Side-chain substitutions in a minibinder for a Panacea domain protein

The target was the antitoxin SocA-like Panacea domain-containing protein from Methanosarcinales.

Target sequence: MTQKEVLCKVLDVIGLGKPNMSQFDRRIQYQKIIYLLQSSGISLGYGFNWYIKGPYSSPLAHVLYEIDDAVYEENKNLVFIDNERIVKELNDFRNKLGDDINNVNYLEVLASLHYINKANFSGKGRFPDLRRRLLEAKPVLNEIDNIESLIKKAYDHLSKFN

Starting binder sequence: MYNIDPVKIYKEAKKLSLEEVEKRMKILYDAIGDQIKKFKKSKKKEDLEFLNYLENLLYPLIDVFYVKKGRELSDDEIEEIMESAKKKVKS

Computed backbone of the complex, before any changes:
């Protein structure tokens, strides 16, 4: 299966649906969700780099640009080798996020905190250190009204995506 | 409130040369640096919204760089662009 075929199936199972690359928030959503999916052990082969909005993959964006309506509808129903196990793993991932799958501010905080923890603290960062490093890297986050609760929530959930 | 279609920006930028794309990225990083300083002083919501808009504009260009160059920006290239923006401090 090609990267495009796999991504269409993943998007369908986790409930994001057909890609909408015409909205900046949806672009951020896909990036952070696929980052977290791969971090949790479901590798699709995308490398992620740190940019001003946290982890981002241009190869992922490129594949998403190529998924029009026809491509998505044709491929969303593909059956994986070992399909039952993979679909279960994708559903388990979806359940880890629950309704937060649509909270772009939370996803940005969660993915950024996860990346910093892995890159700078070997996955063993404590809350005060991770909070400080995140806000140093992205100081504009201080102006989000509920930023402290978002960071705390993200910290408490980091281990779900290891 | 700055609603722009990233697909339109991506398609228009694909028509540019790689050199032109790189120039636009440097201009945006420079503008982002200036806007960060402005927002840190003003604390106004509108200055934060404009900062977010500038940051969002950068990403379609990063994607076009990937398509034209055949690779993503390296950490060194990102750092060089960010340092160039910092060097344009008031003269």
């Amino acid at each position: 299966m090609t990267q495009k075929e796999v991504l269409c199936k993943v998007l369908d199972v986790i409930g994001l649906g057909k890609p909408n690359m015409s909205q900046f928030d949806r672009r951020i959503q896909y990036q952070k969700i696929i980052y977290l999916l791969q971090s949790s052990g479901i590798s699709l082969g995308y490398g992620f780099n740190w940019y001003i909005k946290g982890p981002y993959s241009s190869p992922l964006a490129h594949v998403l640009y190529e998924i029009d309506d026809a491509v998505y509808e044709e491929n969303k129903n593909l059956v994986f080798i070992d399909n039952e196990r993979i679909v279960k793993e994708l559903n388990d991932f979806r359940n880890k996020l629950g309704d937060d799958i649509n909270n772009v501010n939370y996803l940005e905080v969660l993915a950024s905190l996860h990346y910093i923890n892995k890159a700078n603290f070997s996955g063993k960062g404590r809350f005060p250190d991770l909070r400080r490093r995140l806000l140093e890297a992205k100081p504009v986050l201080n102006e989000i009204d509920n930023i402290e609760s978002l960071i705390k929530k993200a910290y408490d959930h980091l281990s779900k995506f290891n | 409130m700055y609603n722009i279609d990233p697909v339109k920006i991506y398609k228009e930028a694909k028509k540019l040369s790689l050199e032109e794309v790189e120039k636009r990225m440097k201009i945006l990083y420079d503008a982002i640096g200036d806007q960060i300083k402005k927002f840190k002083k003003s604390k106004k919501k509108e200055d934060l919204e404009f900062l977010n808009y500038l940051e969002n504009l950068l990403y379609p260009l990063i994607d076009v760089f990937y398509v034209k160059k055949g690779r993503e920006l390296s950490d060194d290239e990102i750092e060089e662009i960010m340092e160039s923006a910092k060097k344009k401090v008031k003269s």

All structures and outcomes here were computed predictions, not laboratory measurements.

The first design, with lysine in place of Pro6 and valine in place of Lys43, was predicted to associate far less readily than the template, meaning the best design so far and initially the starting binder. Pro6, in the binder's first helix, had rested against target Ser22, Phe24 and Arg27, while loop residue Lys43 only grazed target Glu143. The variant could not be placed reliably on the target, so no new contacts explained the loss.

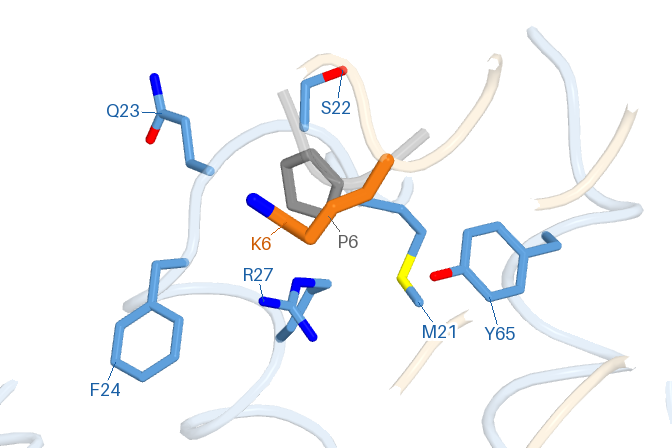
Lysine in place of Pro6 near target Ser22, Phe24 and Arg27, with the old side chain gray, the new one orange and target residues blue. Dashes in these pictures mark polar contacts in a single prediction; the text follows the consensus of the predictions, so the two can differ.

Isoleucine in place of Pro6, with proline in place of Leu73, greatly weakened the predicted association. Ile6 still met target Phe24 and Arg27 but not Ser22, and binder Pro60 lost contact with target Phe24. New hydrogen bonds from a binder loop, joining the Pro73 backbone to target Tyr51 and Glu72 to target Ser58, evidently did not compensate.

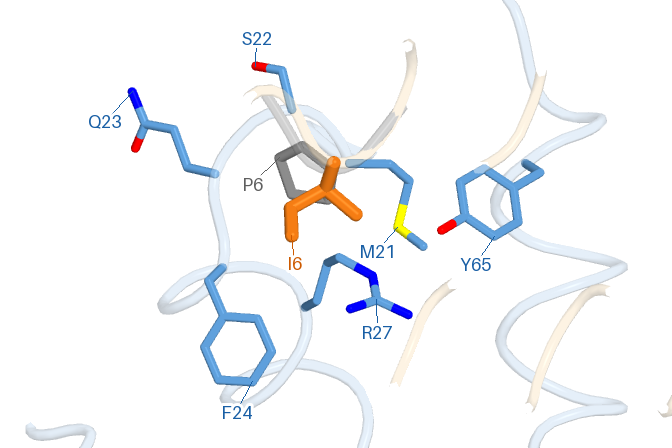
Isoleucine in place of Pro6, beside target Ser22, Phe24 and Arg27.

Glutamate in place of Asp5 and glutamine in place of Leu73 were predicted to make a far looser binder. Both positions lay in loops, where Asp5 had hydrogen-bonded to target Ser22 and Leu73 had brushed target Tyr51. No dependable complex emerged, and the cause remained unresolved.

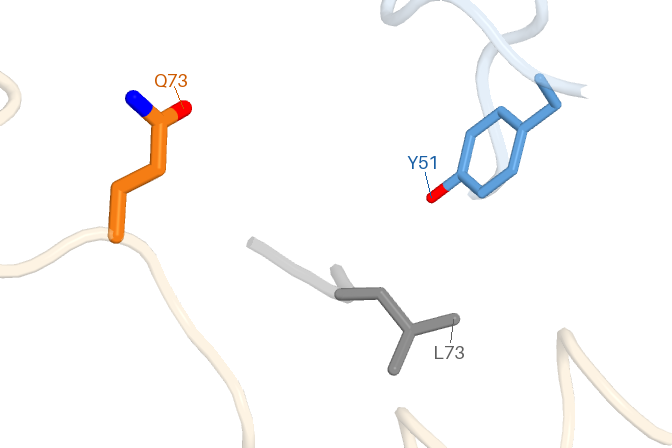
Glutamine in place of Leu73 near target Tyr51, with the variant overlaid on the template's pose.

A design with methionine in place of Ile32 and asparagine in place of Val67 was expected to associate much less readily than the template. The original residues, in the second and third helices, had lightly touched target Ile52 and His62, respectively. These slight contacts did not explain the loss, and the variant's placement was uncertain.

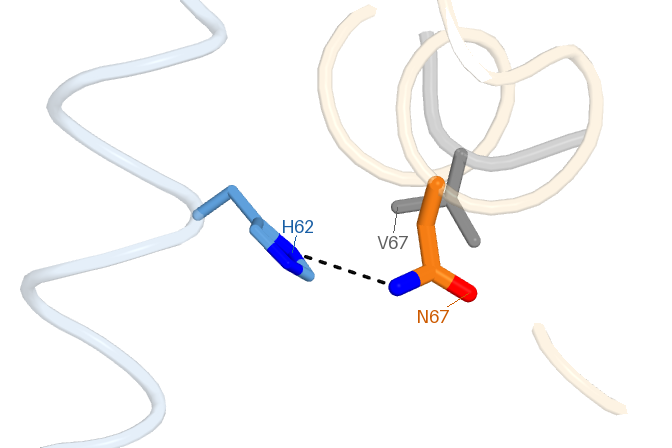
Asparagine in place of Val67, near target His62.

Isoleucine in place of Pro6, this time alone, weakened the modelled association. Position 6 again lost target Ser22, while binder Pro60 and Tyr59 lost their packing against target Phe24 and Ile52, respectively. The bulkier, branched side chain may have shifted the way the binder sat on the target.

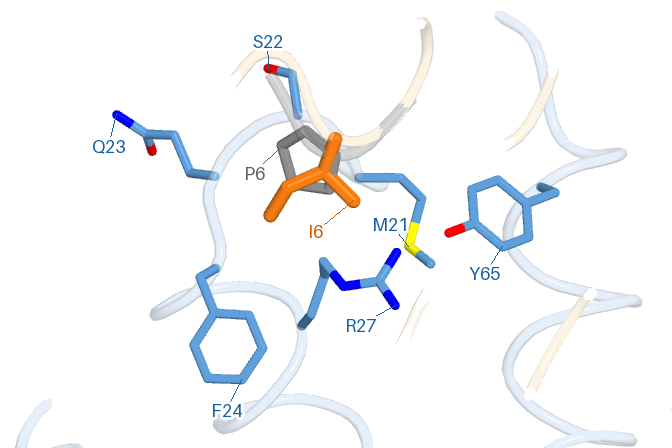
The single substitution of isoleucine for Pro6, with target Met21, Ser22, Phe24 and Arg27.

Serine in place of both Asn52 and Ile62 greatly loosened the predicted binding. In the third helix, position 52 gave up its hydrogen bond to target Lys53, and Tyr59 lost its bond to the backbone of target Ile52. Ser62 still touched target Tyr51 and now hydrogen-bonded to it, but a small polar group may have covered the ring poorly. Neither substitution was tested alone.

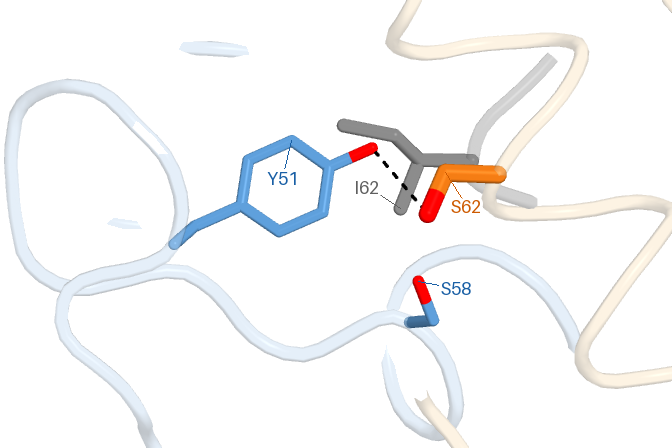
Serine in place of Ile62, beside target Tyr51 and Ser58.

With leucine in place of Lys40 and tyrosine in place of Pro60, the binder was predicted to associate more readily, and this design became the template. Leu40, in the second helix, packed against target Pro139, which lysine had scarcely reached. Where Pro60 had touched target Phe24, Tyr60 lay against target Arg27 and Tyr65 and hydrogen-bonded to Arg27 and the Met21 backbone. The gain came although binder Asp63 lost its salt bridge to target Arg27 and binder Pro6 kept only target Ser22. Proline cannot donate a backbone hydrogen bond, so its removal may also have steadied the third helix.

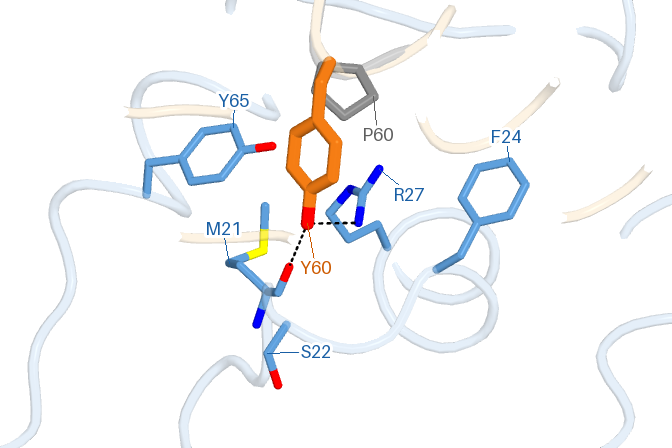
Tyrosine in place of Pro60, among target Met21, Phe24, Arg27 and Tyr65.

Relative to this template, glutamate in place of Asn52 and aspartate in place of Asn56 left the predicted association about the same. Position 52 remained marginal to the interface. Asp56 kept the packing against target Phe24 and turned a hydrogen bond with target Arg27 into a salt bridge, whose benefit may have been offset by the cost of stripping water from the charges. Neither substitution was kept.

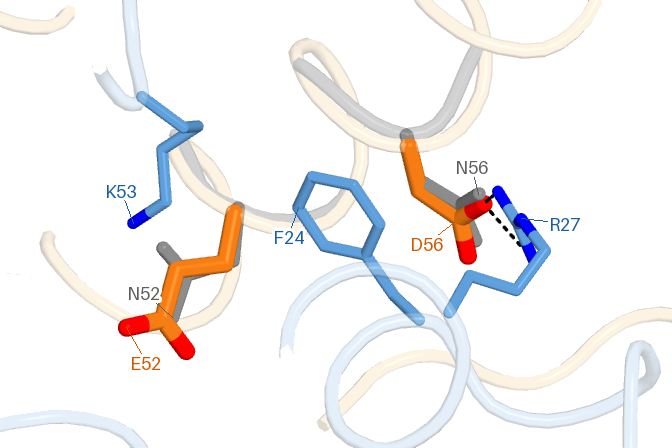
Aspartate in place of Asn56 and glutamate in place of Asn52, with target Phe24, Arg27 and Lys53.

Glycine in place of Pro6 and isoleucine in place of Tyr60 were expected to make a tighter binder, and both were carried forward. Where proline had simply packed against target Ser22, Gly6 formed a hydrogen bond with it, backbone to backbone, and binder Asp5 also bonded to that serine. Ile60 retained only the packing against target Arg27. Binder Val67 settled against target His62, while binder Asp63 lost its bond to target Tyr65. Glycine may have let the backbones approach more closely, although the credit could not be divided between the substitutions.

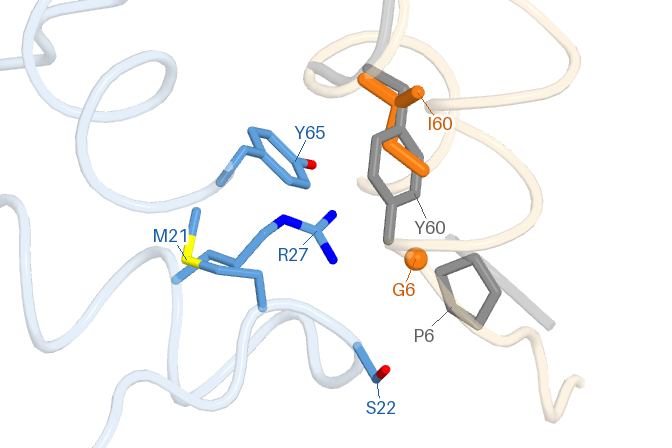
Isoleucine in place of Tyr60 and glycine in place of Pro6, with target Met21, Ser22, Arg27 and Tyr65.

The design with valine in place of Leu58 was computed to associate about as readily as the new template and was set aside. Either side chain at this third-helix position only skimmed target Ile52, so shortening it apparently sacrificed little.

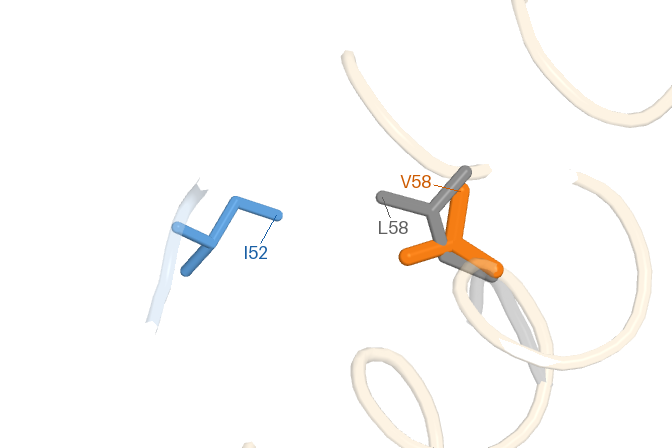
Valine in place of Leu58, near target Ile52.

Lysine in place of Leu40 and glutamate in place of Lys43 did not appreciably alter the predicted association, and the template stood. Position 40 lost target Pro139, and position 43 exchanged a salt bridge with target Glu143 for a like charge beside it. Such tolerance suggested a forgiving, perhaps solvent-exposed patch. It also hinted that the earlier gain with Leu40 owed more to position 60.

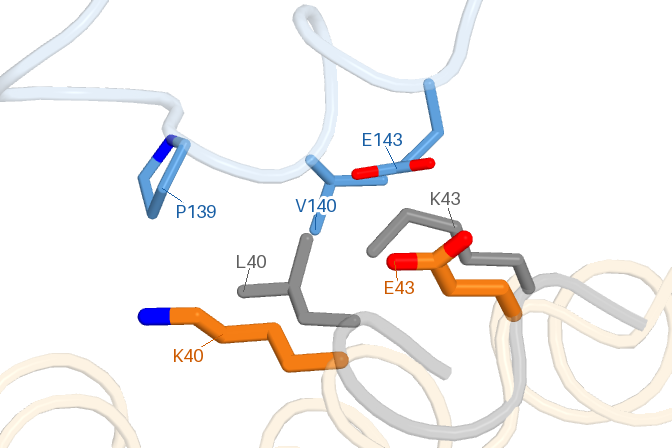
Glutamate in place of Lys43 and lysine in place of Leu40, with target Pro139, Val140 and Glu143.

Leucine in place of Val67 made the modelled binding neither tighter nor looser and was not adopted. Valine had packed against target His62, whereas leucine, though larger, hardly touched it. That contact therefore seemed to contribute little.

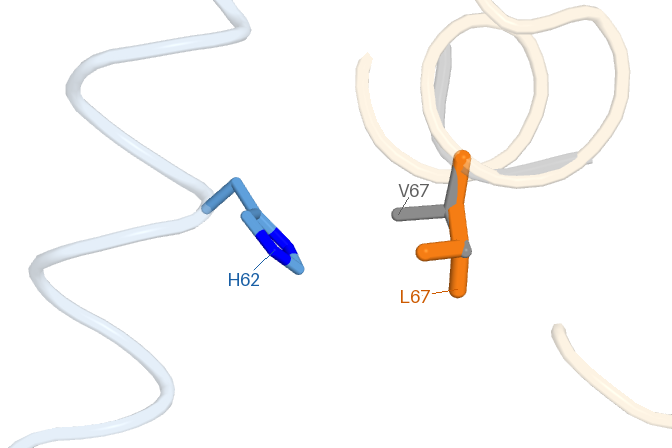
Leucine in place of Val67, beside target His62.

With leucine in place of both Gly6 and Glu55, the binder was predicted to associate far less readily than the template. Leu6 spread across target Ser22, Gln23, Phe24 and Arg27, but the hydrogen bonds from binder positions 5 and 6 to Ser22 disappeared. In the third helix, Leu55 still lay against target Ile52 and Lys53 but gave up the salt bridge to that lysine and the contact with target Phe24. Bulk at position 6 may have held the first helix away, in keeping with the lysine and isoleucine designs, although the lost charge pair could also have been responsible.

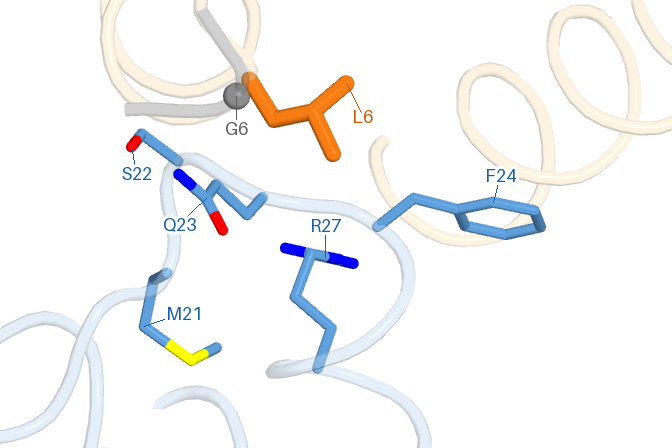
Leucine in place of Gly6, with target Ser22, Gln23, Phe24 and Arg27.

Valine in place of Phe39 and tryptophan in place of Leu48 left the computed association essentially unchanged, and the template was retained. The smaller residue in the second helix largely withdrew from target Val140 and Glu143, while tryptophan in the third covered both, where leucine had only grazed Val140. Binder Leu40 also reached them, so packing gained may have balanced packing lost.

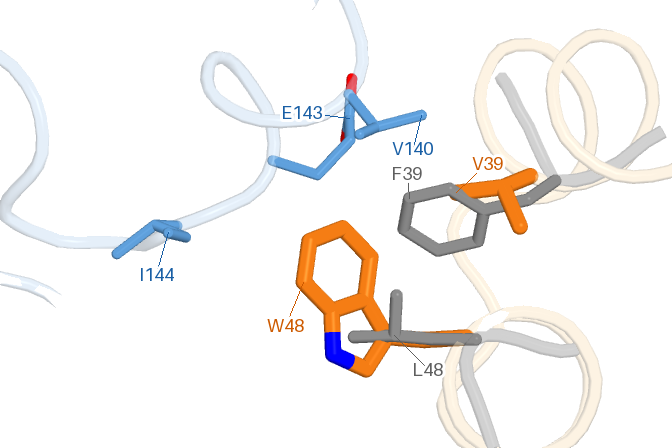
Tryptophan in place of Leu48 and valine in place of Phe39, with target Val140, Glu143 and Ile144.

Valine in place of Leu51 and phenylalanine in place of Tyr66, both in the third helix, were predicted to make the binder neither tighter nor looser, and they were not kept. The shorter Val51 no longer reached target Val140, another sign that this patch was forgiving. Phe66 lay against target Ser58, Pro59 and His62 just as tyrosine had, suggesting that the ring supplied these contacts and the hydroxyl was dispensable.

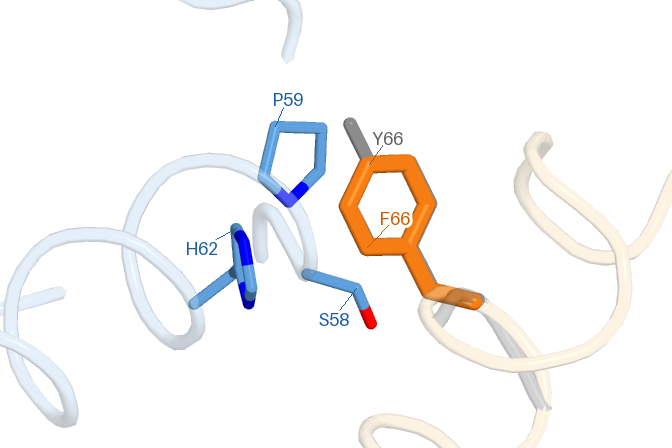
Phenylalanine in place of Tyr66, beside target Ser58, Pro59 and His62.

A design with asparagine in place of Asp5 was expected to associate about as readily as the template, which remained in place. Aspartate had hydrogen-bonded to target Ser22, whereas its neutral counterpart made only glancing contact. Neither that bond nor the negative charge appeared essential in this template.

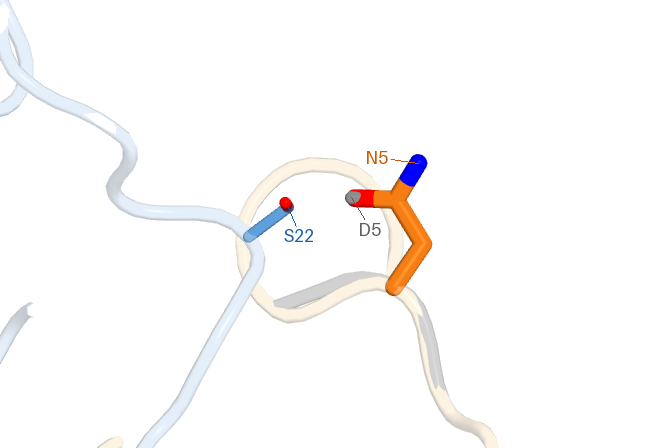
Asparagine in place of Asp5, near target Ser22.

Alanine in place of Gly6 made little difference to the modelled association and was not carried forward. Ala6 rested against target Ser22, but the hydrogen bonds from binder positions 5 and 6 to that serine were lost, as was the contact between binder Ile60 and target Arg27. Because alanine was tolerated without these bonds, small size at position 6 probably mattered more than any particular hydrogen bond.

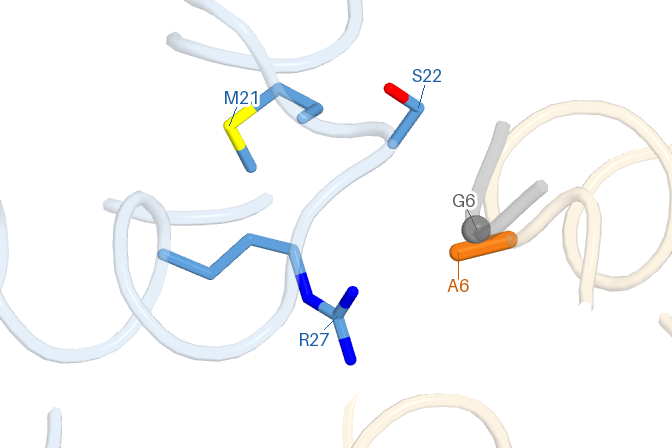
Alanine in place of Gly6, with target Met21, Ser22 and Arg27.

Isoleucine in place of Ala85 was predicted to make a tighter binder, and this design became the template. Alanine, in the fourth helix, had made no lasting contact with the target, whereas isoleucine reached target Ile52. Binder Leu73 and Met82 also closed against target Tyr51, and binder Ile78 against target Asn49, although binder Glu72 lost its packing against target Ser58. The gain belonged to this single substitution, which probably buried more nonpolar surface and helped the fourth helix engage the target loop.

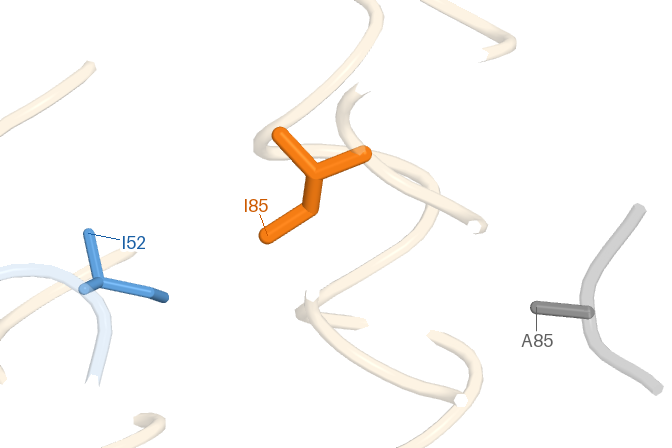
Isoleucine in place of Ala85 beside target Ile52, with the previous binder overlaid on the new pose.

This last design was the best overall and was predicted to associate far more readily than the starting binder. It carried glycine in place of Pro6, leucine in place of Lys40, and isoleucine in place of both Pro60 and Ala85.

Final binder sequence: MYNIDGVKIYKEAKKLSLEEVEKRMKILYDAIGDQIKKFLKSKKKEDLEFLNYLENLLYILIDVFYVKKGRELSDDEIEEIMESIKKKVKS

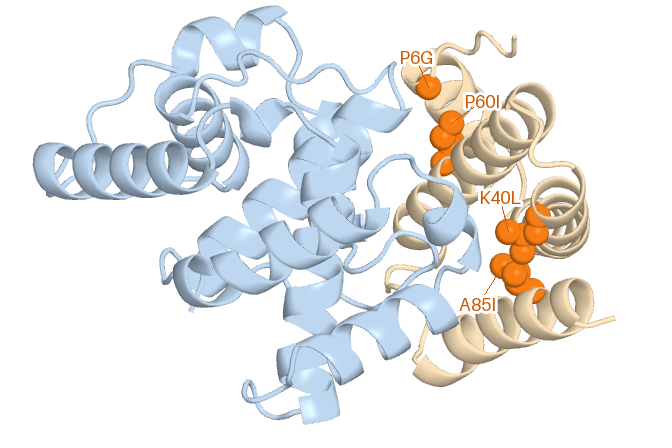
The whole final complex, with the target pale blue, the binder pale orange and the side chains that differ from the start shown as orange spheres.

The predictions favored a binder that enclosed target Tyr51 and Ile52 in nonpolar side chains, supplied here by Ile32, Ile62, Leu73, Ile78, Met82 and Ile85. Binder Tyr59 lay among target Phe24, Tyr51, Lys53 and Tyr56 and hydrogen-bonded to the backbone of target Ile52 and Lys53. Acidic binder residues added polar links, Glu55 to target Lys53, Asp63 to target Tyr56 and Ser58, and Glu72 to target Asn49 and Ser58. Positions 59, 63 and 72 were never varied, so their importance was inferred from contacts alone.

Elsewhere on the binder, the predictions favored glycine or alanine at position 6, beside target Ser22, and isoleucine or tyrosine over proline at position 60, beside target Arg27. Either aromatic ring tried at position 66 served against target Pro59 and His62, and the positions facing target Pro139, Val140 and Glu143 accepted varied side chains in the later designs. The clearest feature to avoid was a bulky residue at position 6. Polar residues at positions 62 and 67, and loss of the acid at position 55, also accompanied large predicted losses, although each was tested only alongside another substitution.